# Designing a nanobody against YhbY

The target is the ribosome assembly RNA-binding protein YhbY from Eubacteriales.

Target sequence: MAINGNQRAYLRAEANSLDSLLHIGKDDVNENIITELDNLLRTRELVKVTVLKTNTTPIKELANDLAEKTAADIVQVIGRKFVLYKFSEELAKKGKTIYNL

Starting nanobody, numbered sequentially along the chain: QVQLVESGGGSVQAGGSLRLSCAASGSTSRIWVMGWFRQAPGKEREGVAALRTRSGRTYYADSVKGRFTVSLDNAKNTVYLQMNSLKPEDTALYYCAAGLILYGDNLDPEDYDYWGQGTQVTVSA

All structures and binding effects here are computed predictions; none has been measured.

## Round 1: Asp108Glu

If we make Asp108Glu in the binder's CDR3 loop, do we lose affinity? No, we are predicted to gain it. Asp108 only grazes target Gly5, whereas glutamate packs against this helix residue, probably thanks to its longer reach. Binder Leu102 also gains a backbone hydrogen bond with target Ile74. This design becomes the parent, which later edits build on until one improves it.

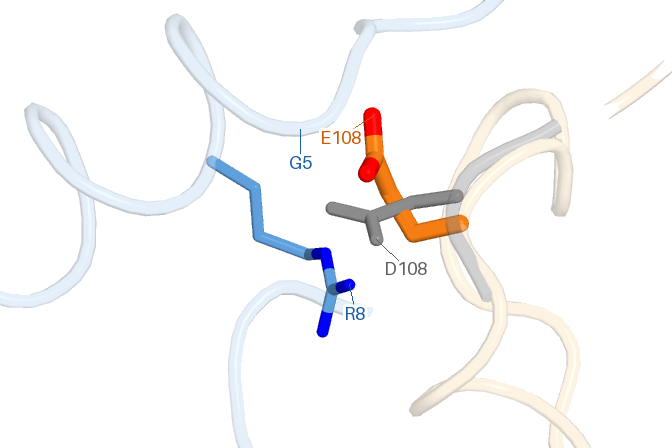
Asp108Glu near target Gly5 and Arg8, with the old side chain gray, the new one orange and target residues blue. Here and below, any dashes link polar atoms that lie close in one sampled model; the description keeps to bonds found in a majority of the models.

## Round 2: Leu102Phe, Tyr103Lys and Gly104Ser

The CDR3 edits Leu102Phe, Tyr103Lys and Gly104Ser would together impair recognition. True? True, predicted recognition is severely impaired. In the parent, Leu102 rests against target Asn64 and Glu68, Tyr103 against Arg8 and Ile74, and Gly104 skims the surface. The variant cannot be placed reliably, so its contacts offer no explanation and no single edit can be blamed.

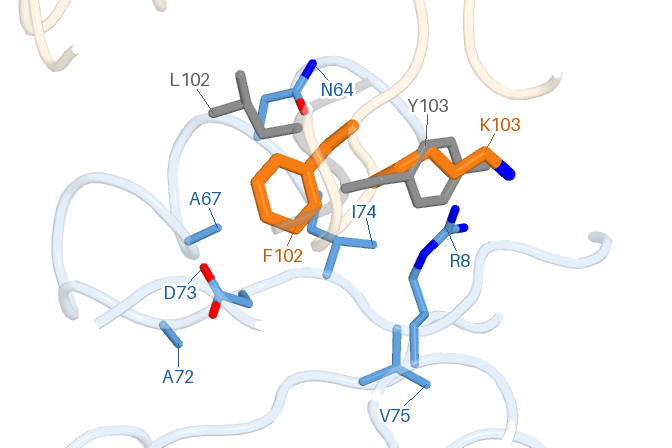
Leu102Phe and Tyr103Lys overlaid on the parent's pose, near target Arg8, Asn64 and Ile74.

## Round 3: Trp32His

Where does Trp32His in CDR1 belong: stronger binder, weaker binder or no change? Weaker binder, by prediction. Tryptophan hydrogen-bonds to target Glu61 and covers the helix residues Glu61, Asn64, Asp65 and Glu68. Histidine bonds to Glu61 and Asn64 but packs only against Asn64, and binder Ser55 loses its bond to target Glu68. The added hydrogen bond apparently cannot replace the broad ring's coverage.

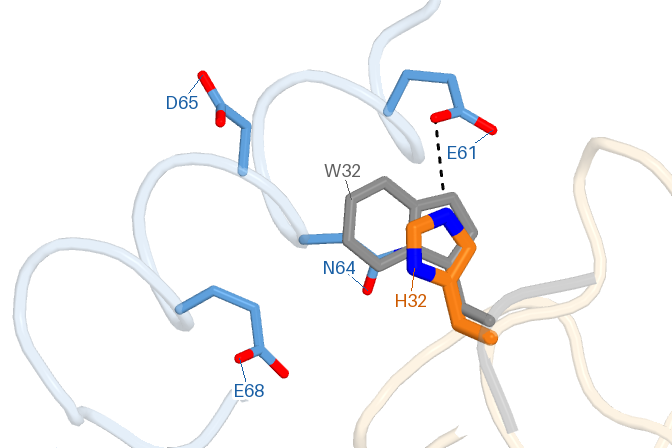
Trp32His beside target Glu61, Asn64, Asp65 and Glu68.

## Round 4: Leu102Pro

Is binding gained or reduced with Leu102Pro in CDR3? Predicted binding is greatly reduced. Leucine packs against target Asn64 and Glu68, while its backbone bonds to Asn64 and Ile74. Proline merely brushes Asn64 and Ile74. Binder Trp32 also lets go of target Glu61, and binder Arg52 loses its salt bridge to Glu68. Proline has no backbone NH and restricts the chain's shape, which may disturb how the whole loop sits.

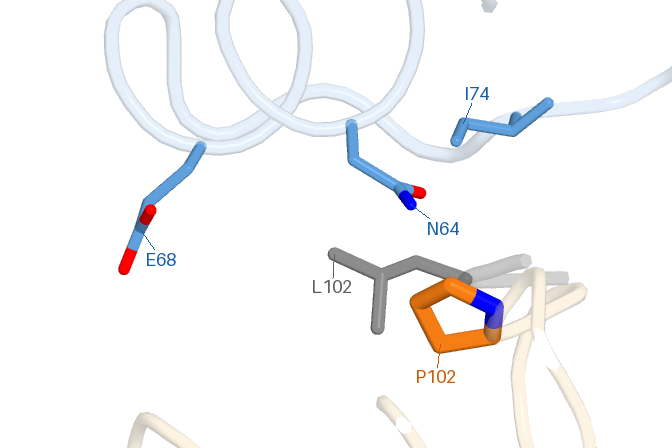
Leu102Pro with target Asn64, Glu68 and Ile74.

## Round 5: Tyr59His

What does Tyr59His in CDR2 do to target engagement? Probably little: computed engagement is about the same. Either ring lies against target Ala2, suggesting that both supply enough surface. The backbone bond between binder Leu102 and target Ile74 disappears without evident cost. The parent keeps Tyr59.

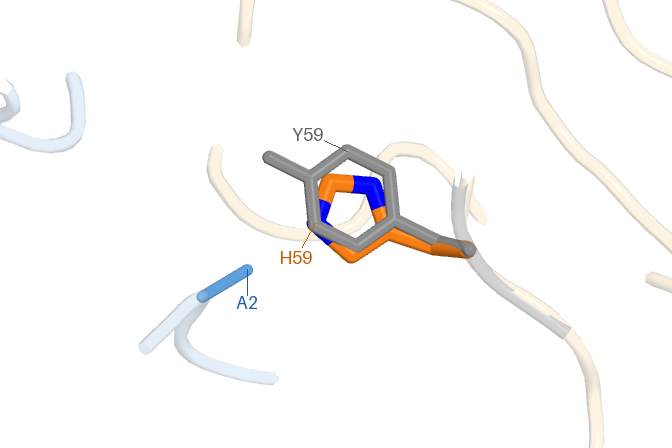
Tyr59His next to target Ala2.

## Round 6: Gly104Asn

Does Gly104Asn in CDR3 raise binding? It doesn't; it sharply lowers predicted binding. Glycine lightly touches target Ala2, Ile3, Asp73 and Ile74. Asparagine packs against Ile3 and Asp73 and bonds to the Ile3 backbone. However, binder Arg52 loses its salt bridge to target Asp73, Tyr59 its packing against Ala2, and Leu102 its backbone bond with Ile74. A side chain here may wedge the neighbouring contacts apart.

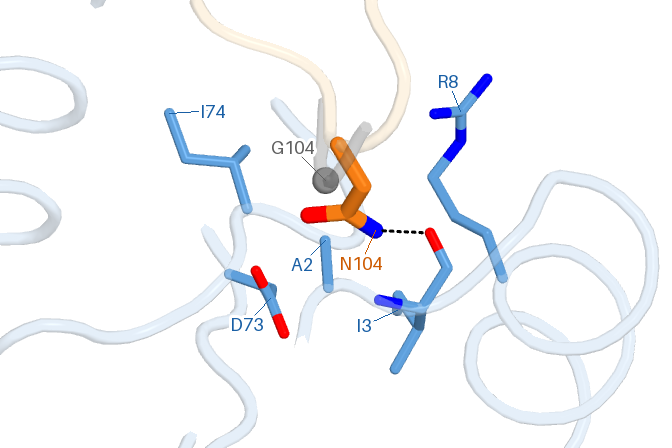
Gly104Asn among target Ala2, Ile3, Arg8, Asp73 and Ile74.

## Round 7: Asp105Ile

If we make Asp105Ile in CDR3, do we lose affinity? Yes, modelled affinity falls steeply. Isoleucine keeps aspartate's backbone bond with target Ile3 and its packing against Asn4, and adds packing against Ala2 and Ile3. These contacts do not explain the loss. Perhaps this spot needs a polar or negatively charged side chain.

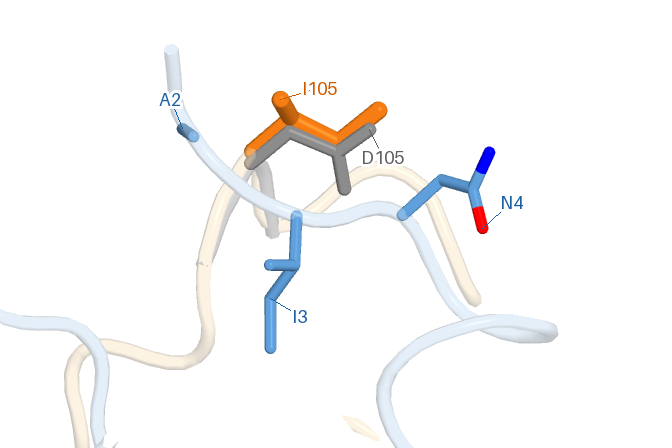
Asp105Ile alongside target Ala2, Ile3 and Asn4.

## Round 8: Ile101Tyr

Ile101Tyr in CDR3 would impair recognition. True? True, recognition is predicted to suffer. Both side chains meet target Lys60, Ile74 and Val77. With tyrosine, though, binder Trp32 loses target Glu61, and Leu102 stops packing against Asn64. Binder Leu100 gains contact with target Lys60, but binder Arg30 also brings a like charge close to that lysine. The bulky ring seems to displace its neighbours.

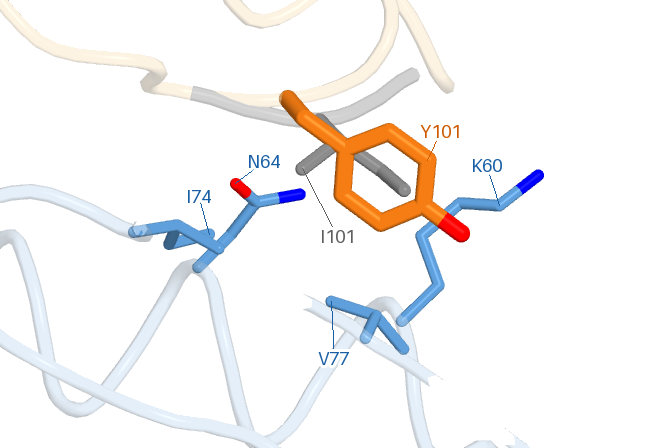
Ile101Tyr with target Lys60, Asn64, Ile74 and Val77.

## Round 9: Ile101Val

Does Ile101Val give a stronger binder, a weaker binder or no change? A stronger binder is predicted. Valine still packs against target Lys60 and Ile74 but gives up Val77, so contacts alone do not account for the gain. Taken with the tyrosine result, it suggests that a compact hydrophobic residue fits more easily. Val101 joins Glu108 in the parent.

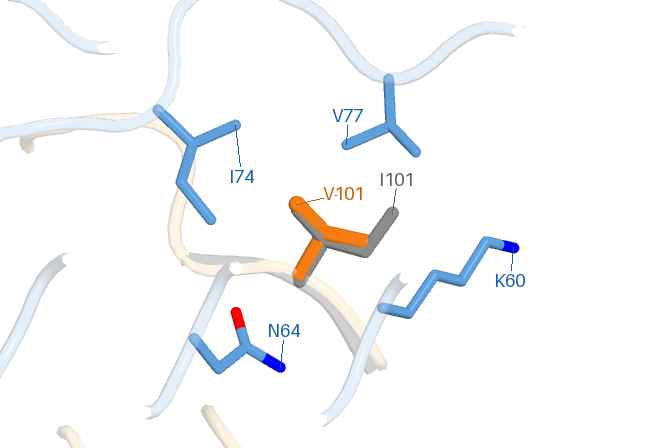
Ile101Val with target Lys60, Asn64, Ile74 and Val77.

## Round 10: Arg52Ala, Tyr103Phe and Glu108Leu

Is binding gained or reduced with Arg52Ala in CDR2 plus Tyr103Phe and Glu108Leu in CDR3? Reduced, according to the prediction. Alanine cannot form arginine's salt bridges to target Glu68 and Asp73. Phe103 retains tyrosine's contacts and adds target Gln76, while Leu108 still meets Gly5. Binder Trp32, Ser55 and Leu102 lose contacts along the target helix, although Leu100 and Asp113 gain them with target Lys60. The missing arginine is a plausible cause, but the edits cannot be separated.

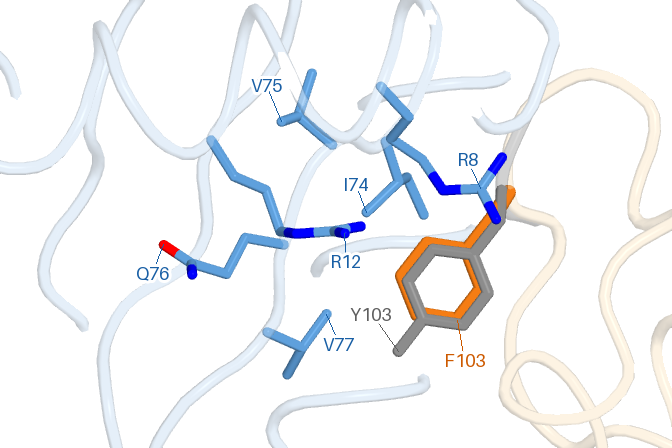
Tyr103Phe near target Arg8, Arg12 and Ile74 through Val77.

## Round 11: Leu100Tyr, Leu102Ala and Asn106Ser

What do the CDR3 edits Leu100Tyr, Leu102Ala and Asn106Ser mean for engagement? Stronger engagement is expected. Positions 100 and 102 keep their backbone bonds to target Asn64, and position 106 makes no lasting contact before or after. Ala102 gives up leucine's packing and its bond with target Ile74, and binder Arg52 and Ser55 lose their bonds to Glu68.

Meanwhile, binder Tyr103 extends onto target Gln76 and Val77. The loop may settle better against that strand, though no single edit can take the credit. All three enter the parent.

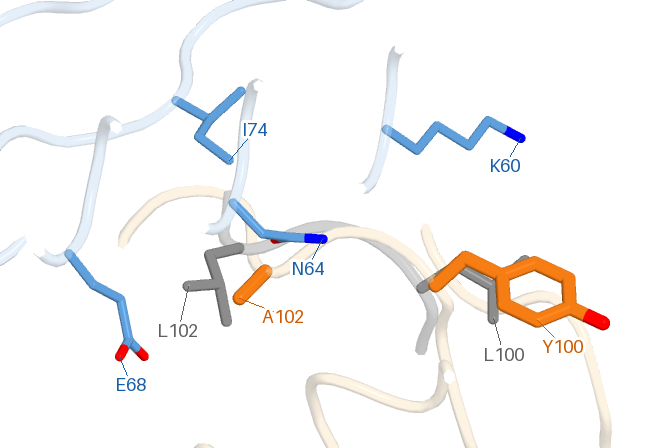
Leu102Ala and Leu100Tyr near target Lys60, Asn64, Glu68 and Ile74.

## Round 12: Gly104Asp

Does Gly104Asp in CDR3 raise binding? It doesn't; computed binding drops greatly. Where glycine only skims the target, aspartate packs against Ala2 and makes a backbone bond to Arg8, but puts its negative charge near target Asp73. New polar contacts form elsewhere, while binder Trp32, Tyr59 and Tyr103 lose some packing. Since neutral asparagine also fares badly, crowding or lost backbone freedom is the likely shared problem, perhaps compounded here by repulsion.

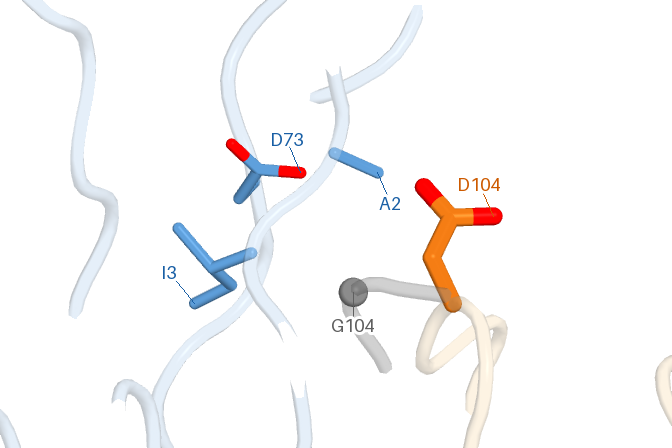
Gly104Asp beside target Ala2, Ile3 and Asp73.

## Round 13: Trp32Leu, Ser55Arg and Asp111Phe

If we make Trp32Leu, Ser55Arg and Asp111Phe, one in each CDR, do we lose affinity? Yes, predicted affinity falls heavily. The edits remove the tryptophan ring from the target helix, enlarge a residue that grazes target Glu68, and delete the acid paired with target Arg8. Any could matter, but no dependable arrangement of the complex emerges to show what happens.

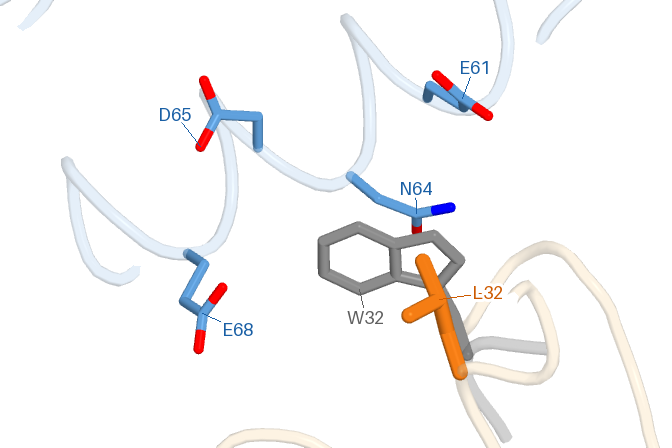
Trp32Leu with target Glu61, Asn64, Asp65 and Glu68.

## Round 14: Ser55Gly, Tyr100Thr and Tyr103Leu

Ser55Gly in CDR2, with Tyr100Thr and Tyr103Leu in CDR3, would impair recognition. True? True, modelled recognition is poorer. Position 55 still just brushes target Glu68, and Thr100 keeps the backbone bond to Asn64 while adding a hydrogen bond to Lys60. Leu103 holds target Arg8 and Ile74 but loses Val75, Gln76 and Val77. Reduced strand coverage may outweigh the polar contacts gained, although that edit is not tested alone.

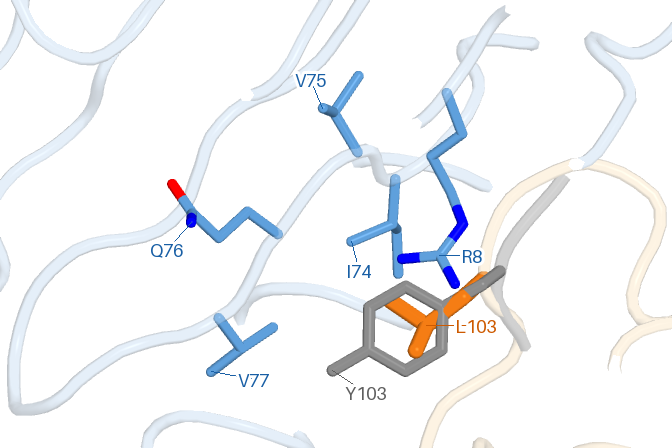
Tyr103Leu near target Arg8 and Ile74 through Val77.

## Round 15: Asp105Phe

How would you sort Asp105Phe in CDR3: stronger binder, weaker binder or no change? A much weaker binder is predicted. Phenylalanine packs against target Asn4 and Gly5, and its backbone bonds to Arg8 in place of Ile3. Binder Gly104 gains a backbone bond with target Ile74, but Tyr59 loses Ala2 and Glu108 loses Gly5. As with isoleucine, a hydrophobic replacement appears ill suited to this site.

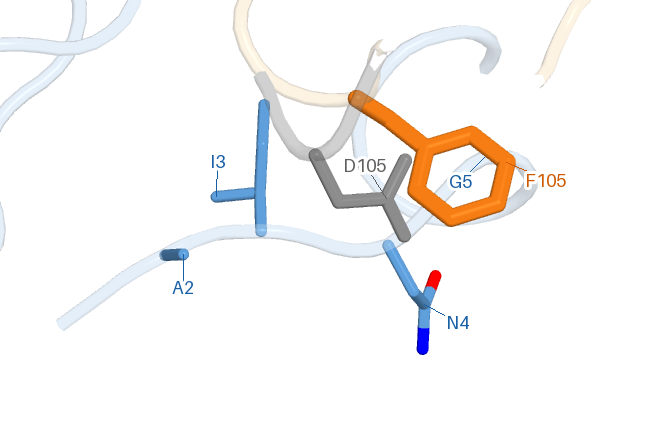
Asp105Phe alongside target Ala2, Ile3, Asn4 and Gly5.

## Round 16: Asp105Glu

Is binding gained or reduced with Asp105Glu? Neither; predicted binding is essentially unchanged. Glutamate keeps the backbone bond with target Ile3 and widens its packing from Asn4 to Ala2 and Ile3, while binder Arg52 regains its salt bridge to target Glu68. Isoleucine makes the same local contacts yet fares far worse, which points to charge or polarity as the useful property. The parent keeps Asp105.

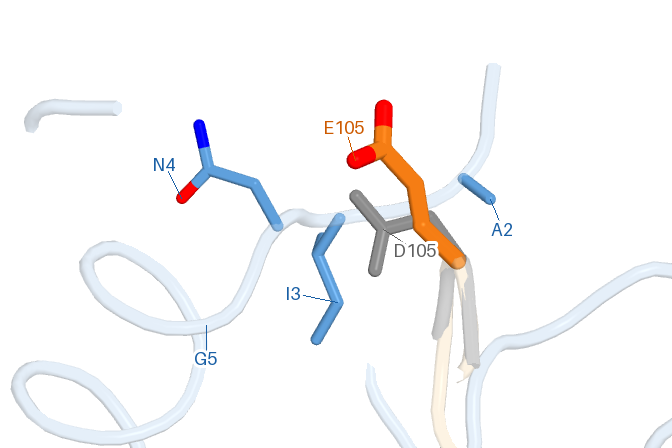
Asp105Glu alongside target Ala2, Ile3, Asn4 and Gly5.

## What YhbY wants from a binder

The best design carries Leu100Tyr, Ile101Val, Leu102Ala, Asn106Ser and Asp108Glu. It is predicted to bind far better than the starting nanobody, with a confidently modelled interface.

Final sequence: QVQLVESGGGSVQAGGSLRLSCAASGSTSRIWVMGWFRQAPGKEREGVAALRTRSGRTYYADSVKGRFTVSLDNAKNTVYLQMNSLKPEDTALYYCAAGYVAYGDSLEPEDYDYWGQGTQVTVSA

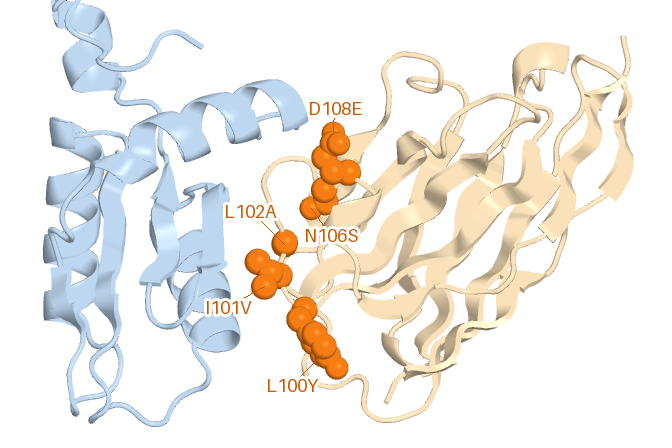
The final complex, with the target pale blue, the binder pale orange and side chains that differ from the start as orange spheres.

The predictions favor an interface carried mainly by CDR3, with the backbone at positions 100 and 102 bonding to target Asn64. They favor compact valine at 101 against target Lys60 and Ile74, glycine at 104, and probably an aromatic ring at 103 spanning target Arg8 and the Ile74 to Val77 strand.

Near the target's N-terminus, they favor acidic binder residues: aspartate or glutamate at 105 and glutamate at 108. Asp111 pairs with target Arg8, though it is never edited alone. Outside CDR3, they prefer Trp32 on the target's Glu61 to Glu68 helix and accept tyrosine or histidine at 59.

They disfavor histidine at 32, a bulky ring at 101, proline at 102, a side chain at 104 and hydrophobic residues at 105, even when these bring new contacts.